# Nanobody substitutions against a halobacterial HTH domain protein

Target, an HTH domain-containing protein from Halobacteria (possibly a single domain of it): MGNPERDNETGKFTVKYPREDFLEAIRKNGGMAGTSDIAESIGVIRETAYKKLKRMEEDGEVNSQRVGNSLVWTIEGHSEE

Starting nanobody (VHH): QVQLVESGGGLVQAGGSLRLSCAASGSTTPIAITGWYRQAPGKQRELVAVINSIGKAYYADSVEGRSTISSDNAKNTVYLQLSSLKPEDTAVYYCNAGLYVSPNSYRMYDYWGQGTQVTVSS

A model of the two together, with the target as the first chain:
């Protein structure tokens, strides 16, 4: 089972910007990135990135910390101990 | 083993400047993320500034405009330049570094320095 269902581009809902794209954006940004930098890497507005990242945080995939006006995101430490 | 050594703290008059250094030793991998934290007496430790492995930096409101974090990857050293210092900047400053365990793991081990005292007199 690969990606979520995608219509022929006629406007039906598809999953845009899967979670792996966000994890990759964080990794490409040196392992830690602000919401704005992640949004820029994905090509979405900041609010869209924020909402997705918050859901990912609720699911334990990323962590956030506020630094000034930025929420800074890291990939959840994967304690495989 | 990995050790972080802070330096550059001291006593300085308000309005002055200090440059803090955090040098990593014993690391077999590059530092991915480095942050500076501080803890004033009776307060919780708070993040001051953080820099990632590609050089992008983020600053807490309390020091934005008065601080610069930078890295020298050849020396495995991260610097925090503080200027226009105020008495409320008085604290022990700690560096924190995260290193990936392996190229295929998102897991990081965190390391902390012992801290360097910054005291700002009026």
């Amino acid at each position: 089972m690969g990606n979520p269902e995608r219509d022929n581009e006629t406007g039906k809902f598809t999953v845009k910007y899967p979670r792996e794209d966000f994890l990759e954006a964080i990794r490409k940004n040196g392992g830690m990135a602000g919401t704005s930098d992640i949004a820029e890497s994905i090509g979405v507005i900041r609010e869209t990135a924020y909402k997705k990242l918050k859901r990912m945080e609720e699911d334990g995939e990323v962590n956030s910390q506020r630094v000034g006006n930025s929420l800074v995101w890291t990939i959840e430490g994967h304690s495989e101990e | 083993q990995v050790q972080l050594v802070e330096s550059g703290g001291g006593l300085v008059q308000a309005g002055g400047s200090l440059r803090l250094s955090c040098a990593a030793s014993g690391s077999t991998t590059p530092i991915a993320i480095t942050g500076w934290y501080r803890q004033a007496p009776g307060k919780q430790r708070e993040l001051v500034a953080v820099i990632n492995s590609i050089g992008k930096a983020y600053y807490a409101d309390s020091v934005e405009g008065r601080s610069t974090i930078s890295s020298d990857n050849a020396k495995n050293t991260v610097y925090l330049q503080l200027s226009s210092l105020k008495p409320e900047d008085t604290a022990v400053y700690y560096c924190n570094a995260g290193l990936y365990v392996s190229p295929n793991s998102y897991r990081m081990y965190d390391y902390w320095g012992q801290g360097t005292q910054v005291t700002v007199s009026s």

All structures and outcomes here are computed, and none has been confirmed by experiment. Residues are numbered sequentially along each chain, with no antibody numbering scheme.

In the starting complex, the binder's CDR2 lies against target N29, G30 and M32, where a helix runs into a loop, with CDR1 alongside. The binder's framework and the end of CDR2 meet target V67, on a strand, and the adjoining G68. CDR3 reaches target R27 on the helix, I75 on a strand and H78 near the C terminus.

## CDR2 along the target's loop and strands

Trial 1 substitutes I to R at binder position 54, in CDR2. Predicted affinity is about unchanged, and the starting design remains the running best. The isoleucine rests against target N29 and G30. Arginine keeps N29, gives up G30 and hydrogen-bonds to the backbone of target K28, so the polar gain may simply offset the lost packing.

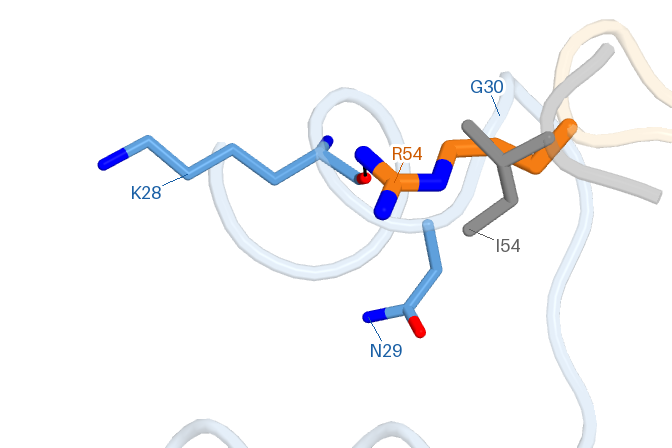
I to R at position 54 beside target K28, N29 and G30, with the old side chain gray, the new one orange and target residues blue. Throughout, dashed lines are the polar contacts of just the one model drawn; a bond that most other predictions lack is treated as absent in the text.

Trial 2 changes Y to N at position 58, also in CDR2. The variant is a better predicted binder and becomes the running best. Tyrosine spreads across target M32, G34, V67, S70 and V72, with hydrogen bonds to D37 and the G34 backbone. The smaller asparagine touches V67 and hydrogen-bonds to S70.

Elsewhere, binder V50 gains target V67, binder M108 takes over target I75 from binder Y106, and Y106 forms a hydrogen bond to target E24. Removing the ring may let the whole binder settle differently, which suggests that a residue rich in contacts can still be worth replacing.

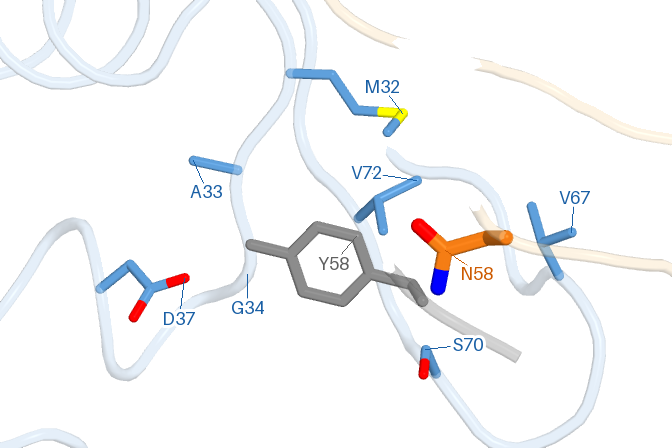
Y to N at position 58, with target M32, G34, D37, V67, S70 and V72.

## The target's C-terminal tail and glycine loop

Trial 3 makes Y to W at position 111, in CDR3. Predicted affinity decreases sharply. In the running best, this tyrosine lies against target E80 in the tail and hydrogen-bonds to it. With tryptophan, the binder cannot be placed reliably on the target. The larger ring system, which lacks the hydroxyl, may be unable to reproduce that fit.

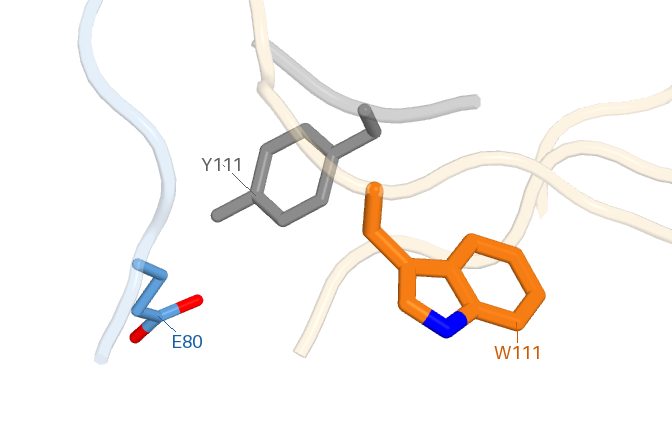
Y to W at position 111 near target E80, with the variant laid onto the earlier design's pose.

Trial 4 combines N to L at position 52 with Y to L at position 59, both in CDR2. The pair is strongly disfavored by the calculation. Binder N52 hydrogen-bonds to the backbone of target N29 and M32 while touching G30 and M32, and binder Y59 pairs its backbone with that of target G68. The variant yields no trustworthy complex. Leucine cannot supply the hydrogen bonds of an amide side chain, which makes position 52 a plausible cause, but the effects are not separated.

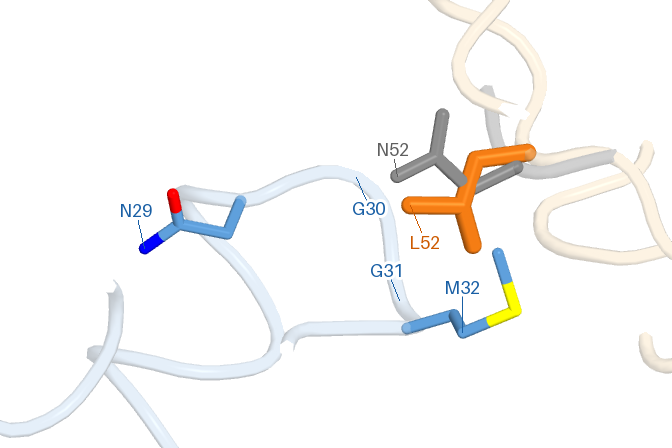
N to L at position 52, overlaid on the earlier design's pose, with target N29, G30, G31 and M32.

Trial 5 places Y to L at position 111 of CDR3. This design is expected to be a weaker binder. Leucine loses the tyrosine's hold on target E80 and finds no lasting partner. Binder D110 also leaves target G77, although binder I33 picks up target G31. A purely nonpolar side chain seems a poor match for a glutamate that can accept a hydrogen bond from tyrosine.

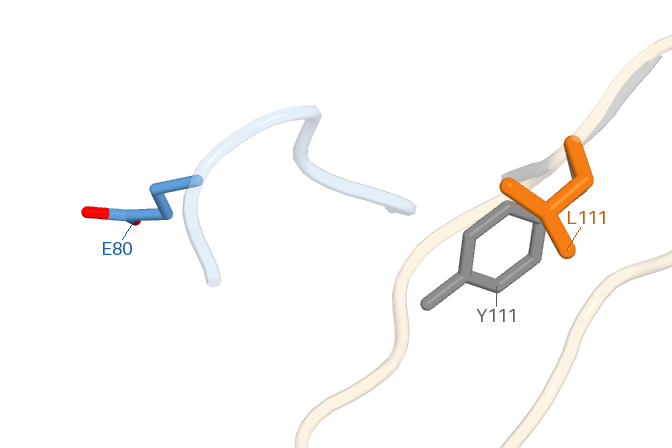
Y to L at position 111, with target E80.

Trial 6 substitutes S to Y at position 53, in CDR2, and underperforms in silico. Both residues sit against target G30 and share a backbone hydrogen bond with it, but only serine also bonds to that backbone through its side chain. Tyrosine probably carries its hydroxyl too far out to do the same.

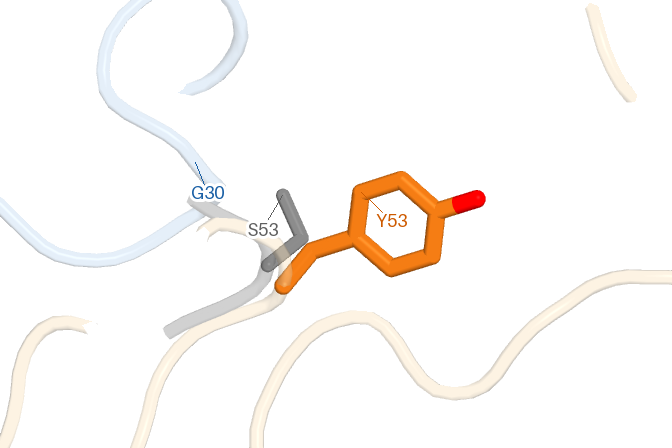
S to Y at position 53, with target G30.

Trial 7 pairs S to D at position 105 with Y to M at position 111, both in CDR3. The result is a far poorer predicted binder. In the running best, the backbone of binder S105 hydrogen-bonds to target R27, and binder Y111 engages target E80. The variant has no dependable binding arrangement. Methionine lacks the tyrosine hydroxyl, and aspartate could disturb the loop despite the nearby positive arginine, so either may contribute.

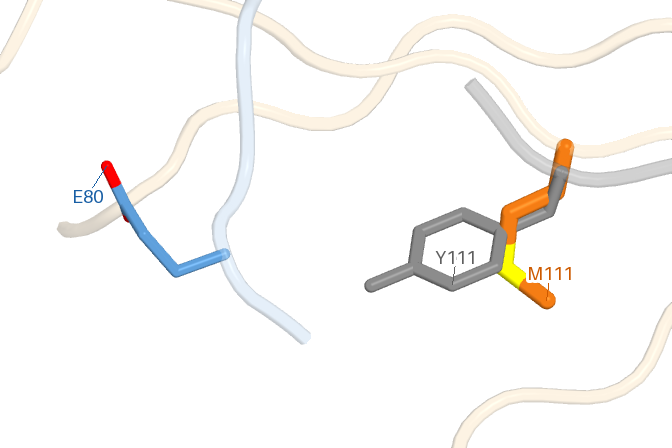
Y to M at position 111, with target E80.

Trial 8 changes A to P at position 32, in CDR1. Predicted affinity decreases greatly. The alanine only grazes target G30 and G31, yet with proline the binder's placement becomes uncertain. Such faint contacts do not explain the loss. Proline restricts the backbone and removes its amide hydrogen, so a change in the shape of CDR1 is a reasonable inference.

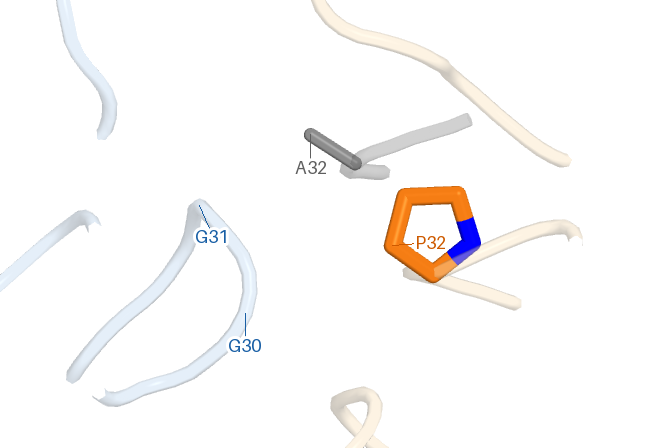
A to P at position 32, with target G30 and G31.

## CDR3 between the target's helix and tail

Trial 9 introduces S to Y at position 105 and M to Y at position 108. The calculation disfavors this CDR3 pair by a wide margin. Binder S105 holds target R27 through its backbone, while binder M108 leans on target I75 and makes a backbone hydrogen bond with target H78. No credible docking emerges with the tyrosines. Rigid rings may crowd this stretch, though neither substitution can be singled out.

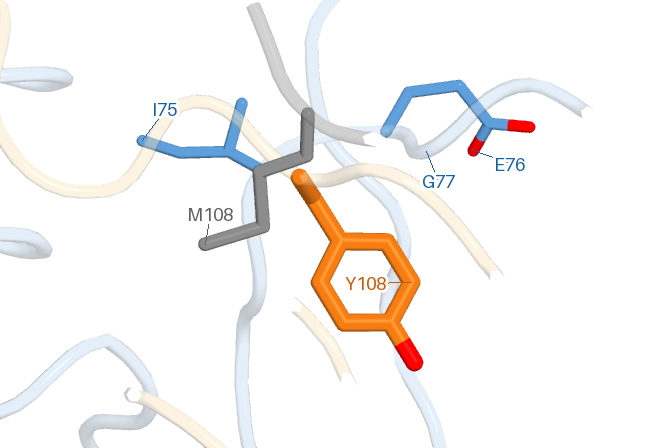
M to Y at position 108, superimposed on the earlier design's pose, with target I75, E76 and G77.

Trial 10 makes R to K at position 107, in CDR3. Predicted affinity stays about level, and the substitution is not kept. Although the arginine touches target H78 in the starting design, it has no persistent target contact in the running best, and neither does lysine. A swap that preserves charge at an unengaged position apparently matters little.

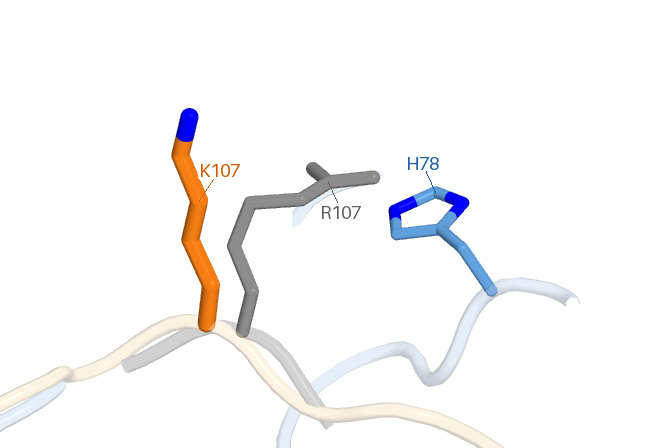
R to K at position 107, with target H78.

Trial 11 combines Y to A at position 109 with Y to I at position 111, both in CDR3. The variant is a poorer predicted binder. Binder Y109 covers target S79 and E80, whereas alanine merely brushes H78. Isoleucine at 111 loses the tyrosine's contact with E80. Binder Y106 regains target I75, and binder L47 slips off target Q65. A reduced hold on the tail is the likely cost, but the share due to position 109 is unknown.

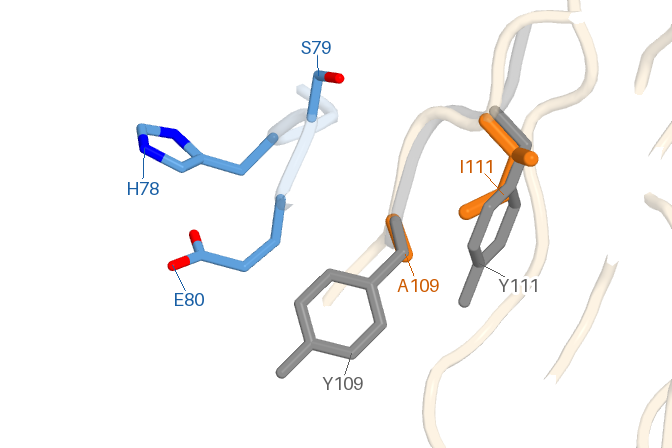
Y to A at position 109 and Y to I at position 111, with target H78, S79 and E80.

Trial 12 substitutes S to F at position 105 of CDR3. The design is expected to be a much weaker binder, so the running best still differs from the start only by N58. Serine's backbone bonds to target R27, while the phenylalanine variant has no well-defined position on the target. Because the original contact uses the main chain, the ring may act indirectly, by crowding its neighbors or reshaping the loop.

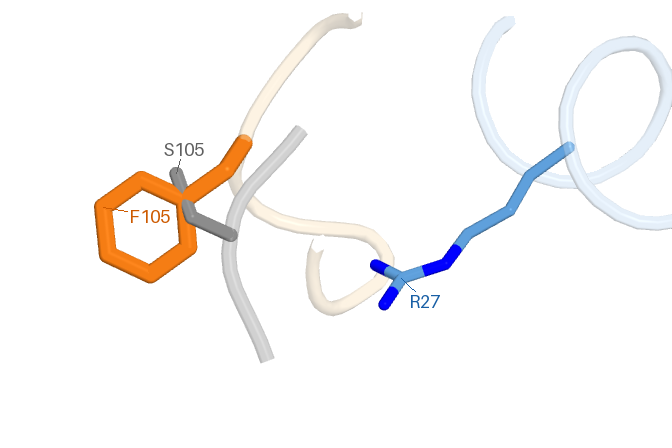
S to F at position 105 near target R27, with the variant laid onto the earlier design's pose.

## The CDRs around the end of the target's helix

Trial 13 makes I to L at position 54, in CDR2, and Y to W at position 100, in CDR3. Predicted affinity increases, and both substitutions enter the running best. Leucine touches target N29 and G30 just as isoleucine does. At position 100, tyrosine meets only target R27, while tryptophan extends to G31 and I75 as well, spanning helix, loop and strand. Its broader ring is a plausible source of the gain, although no trial tests it alone.

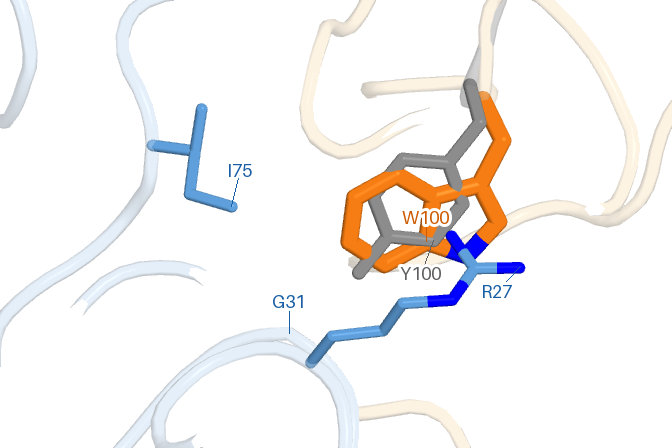
Y to W at position 100, with target R27, G31 and I75.

Trial 14 changes I to V at position 33, in CDR1. It outperforms the running best in silico and is carried forward. Both side chains sit against target M32 and T74, so the contacts do not explain the difference. Valine keeps the branched, nonpolar character with one carbon fewer and may fit more easily.

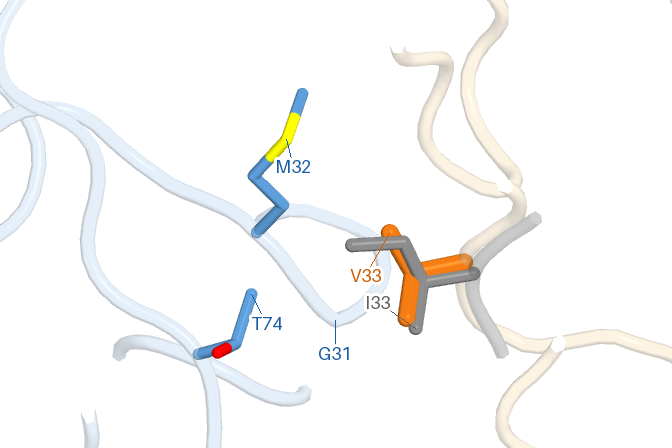
I to V at position 33, with target G31, M32 and T74.

Trial 15 places N to D at position 52, in CDR2, and is disfavored by the calculation. Aspartate stays against target G30 and M32 but loses the hydrogen bonds to the N29 and M32 backbone. Binder K56 takes up those partners, while binder V33 loses its packing against target M32 and binder S53 its packing against target G30. Aspartate resembles asparagine in shape but has no side-chain donor, which suggests that this site needs the amide.

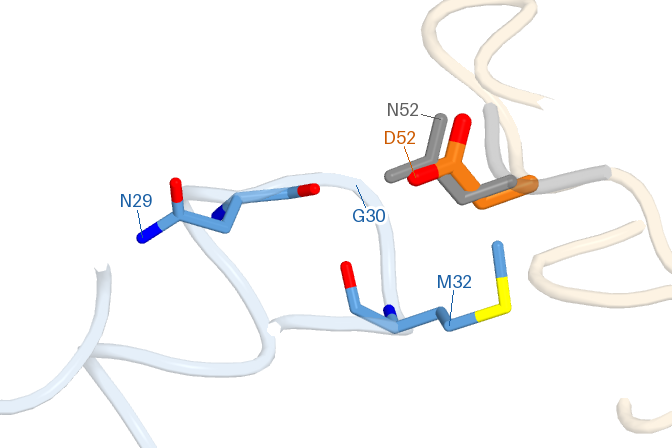
N to D at position 52, with target N29, G30 and M32.

Trial 16 joins N to L at position 52, in CDR2, with Y to N at position 109, in CDR3. The variant underperforms severely in silico. The original residues bond to the backbone of target N29 and M32 and cover target S79 and E80, respectively. The new complex is too uncertain to read contacts from. Both designs containing L52 fare very poorly, consistent with a need for the amide, but each carries another substitution.

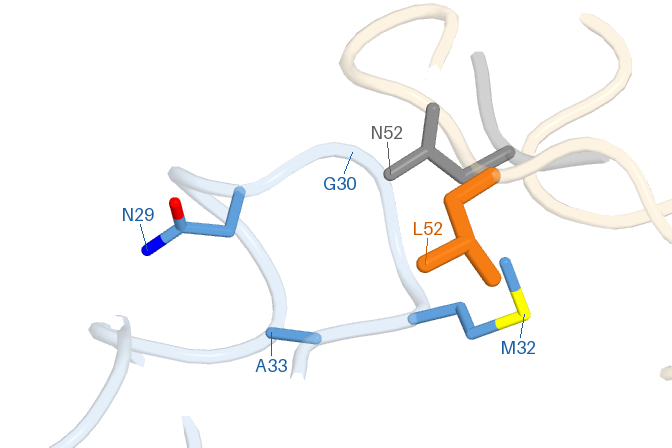
N to L at position 52, set onto the earlier design's pose, with target N29, G30, M32 and A33.

Trial 17 combines A to S at position 32, in CDR1, with S to T at position 105, in CDR3. Predicted affinity is essentially unchanged, and neither is kept. Serine lightly touches target G30 and G31, where alanine grazes only G30. Threonine preserves the backbone hydrogen bond to target R27, and binder W100 loses target G31. These small side chains appear tolerated, at least together.

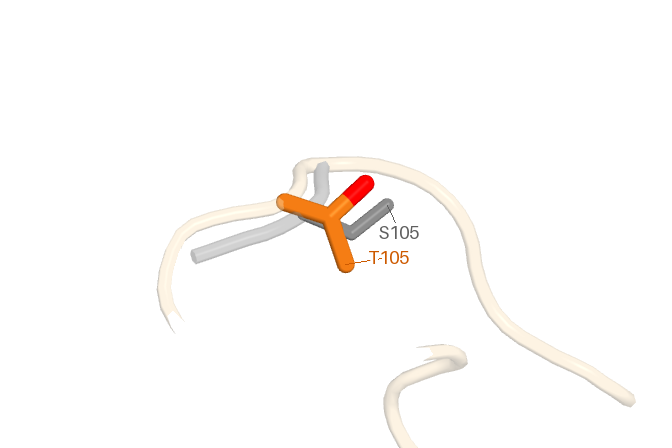
S to T at position 105, with no target residue close enough to be drawn.

## The whole interface

The overall best design comes from trial 14. It carries I to V at position 33, I to L at position 54, Y to N at position 58 and Y to W at position 100. It is a far better predicted binder than the start, and its interface is modelled with confidence.

Final sequence: QVQLVESGGGLVQAGGSLRLSCAASGSTTPIAVTGWYRQAPGKQRELVAVINSLGKANYADSVEGRSTISSDNAKNTVYLQLSSLKPEDTAVYYCNAGLWVSPNSYRMYDYWGQGTQVTVSS

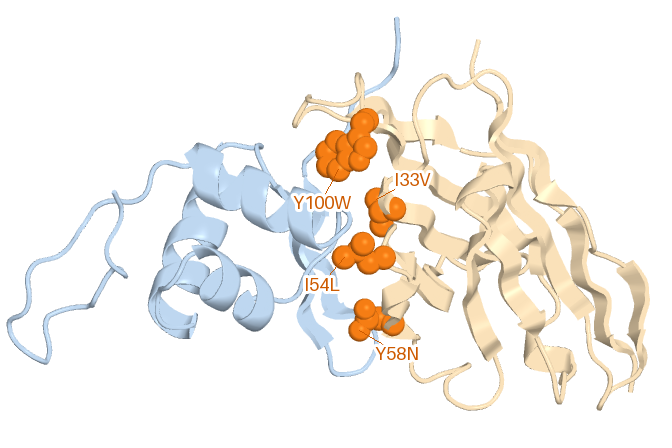
The whole final complex, with the target pale blue, the binder pale orange and the side chains that differ from the start as orange spheres.

At the target's exposed backbone from N29 to M32, the predictions favor short hydrogen-bonding side chains, binder N52 and S53, flanked by nonpolar V33, V50 and L54. Against target V67 and S70, they prefer a compact, polar N58 to tyrosine. Nearby, binder Y37 and L47 meet target Q65, and the backbone of binder Y59 pairs with target G68.

In CDR3, the favored design lays aromatic W100 and Y106 against the target's helix and keeps a small serine at 105, where the backbone bonds to target R27. Binder M108 and D110 pair with the backbone of target H78, Y109 covers the tail, and Y111 supplies a ring and a hydrogen bond for target E80.

The predictions argue against aspartate at binder position 52, and probably leucine too. They also disfavor aromatic bulk at 53 or 105, proline at 32, and every design tried that replaces the tyrosine at 111.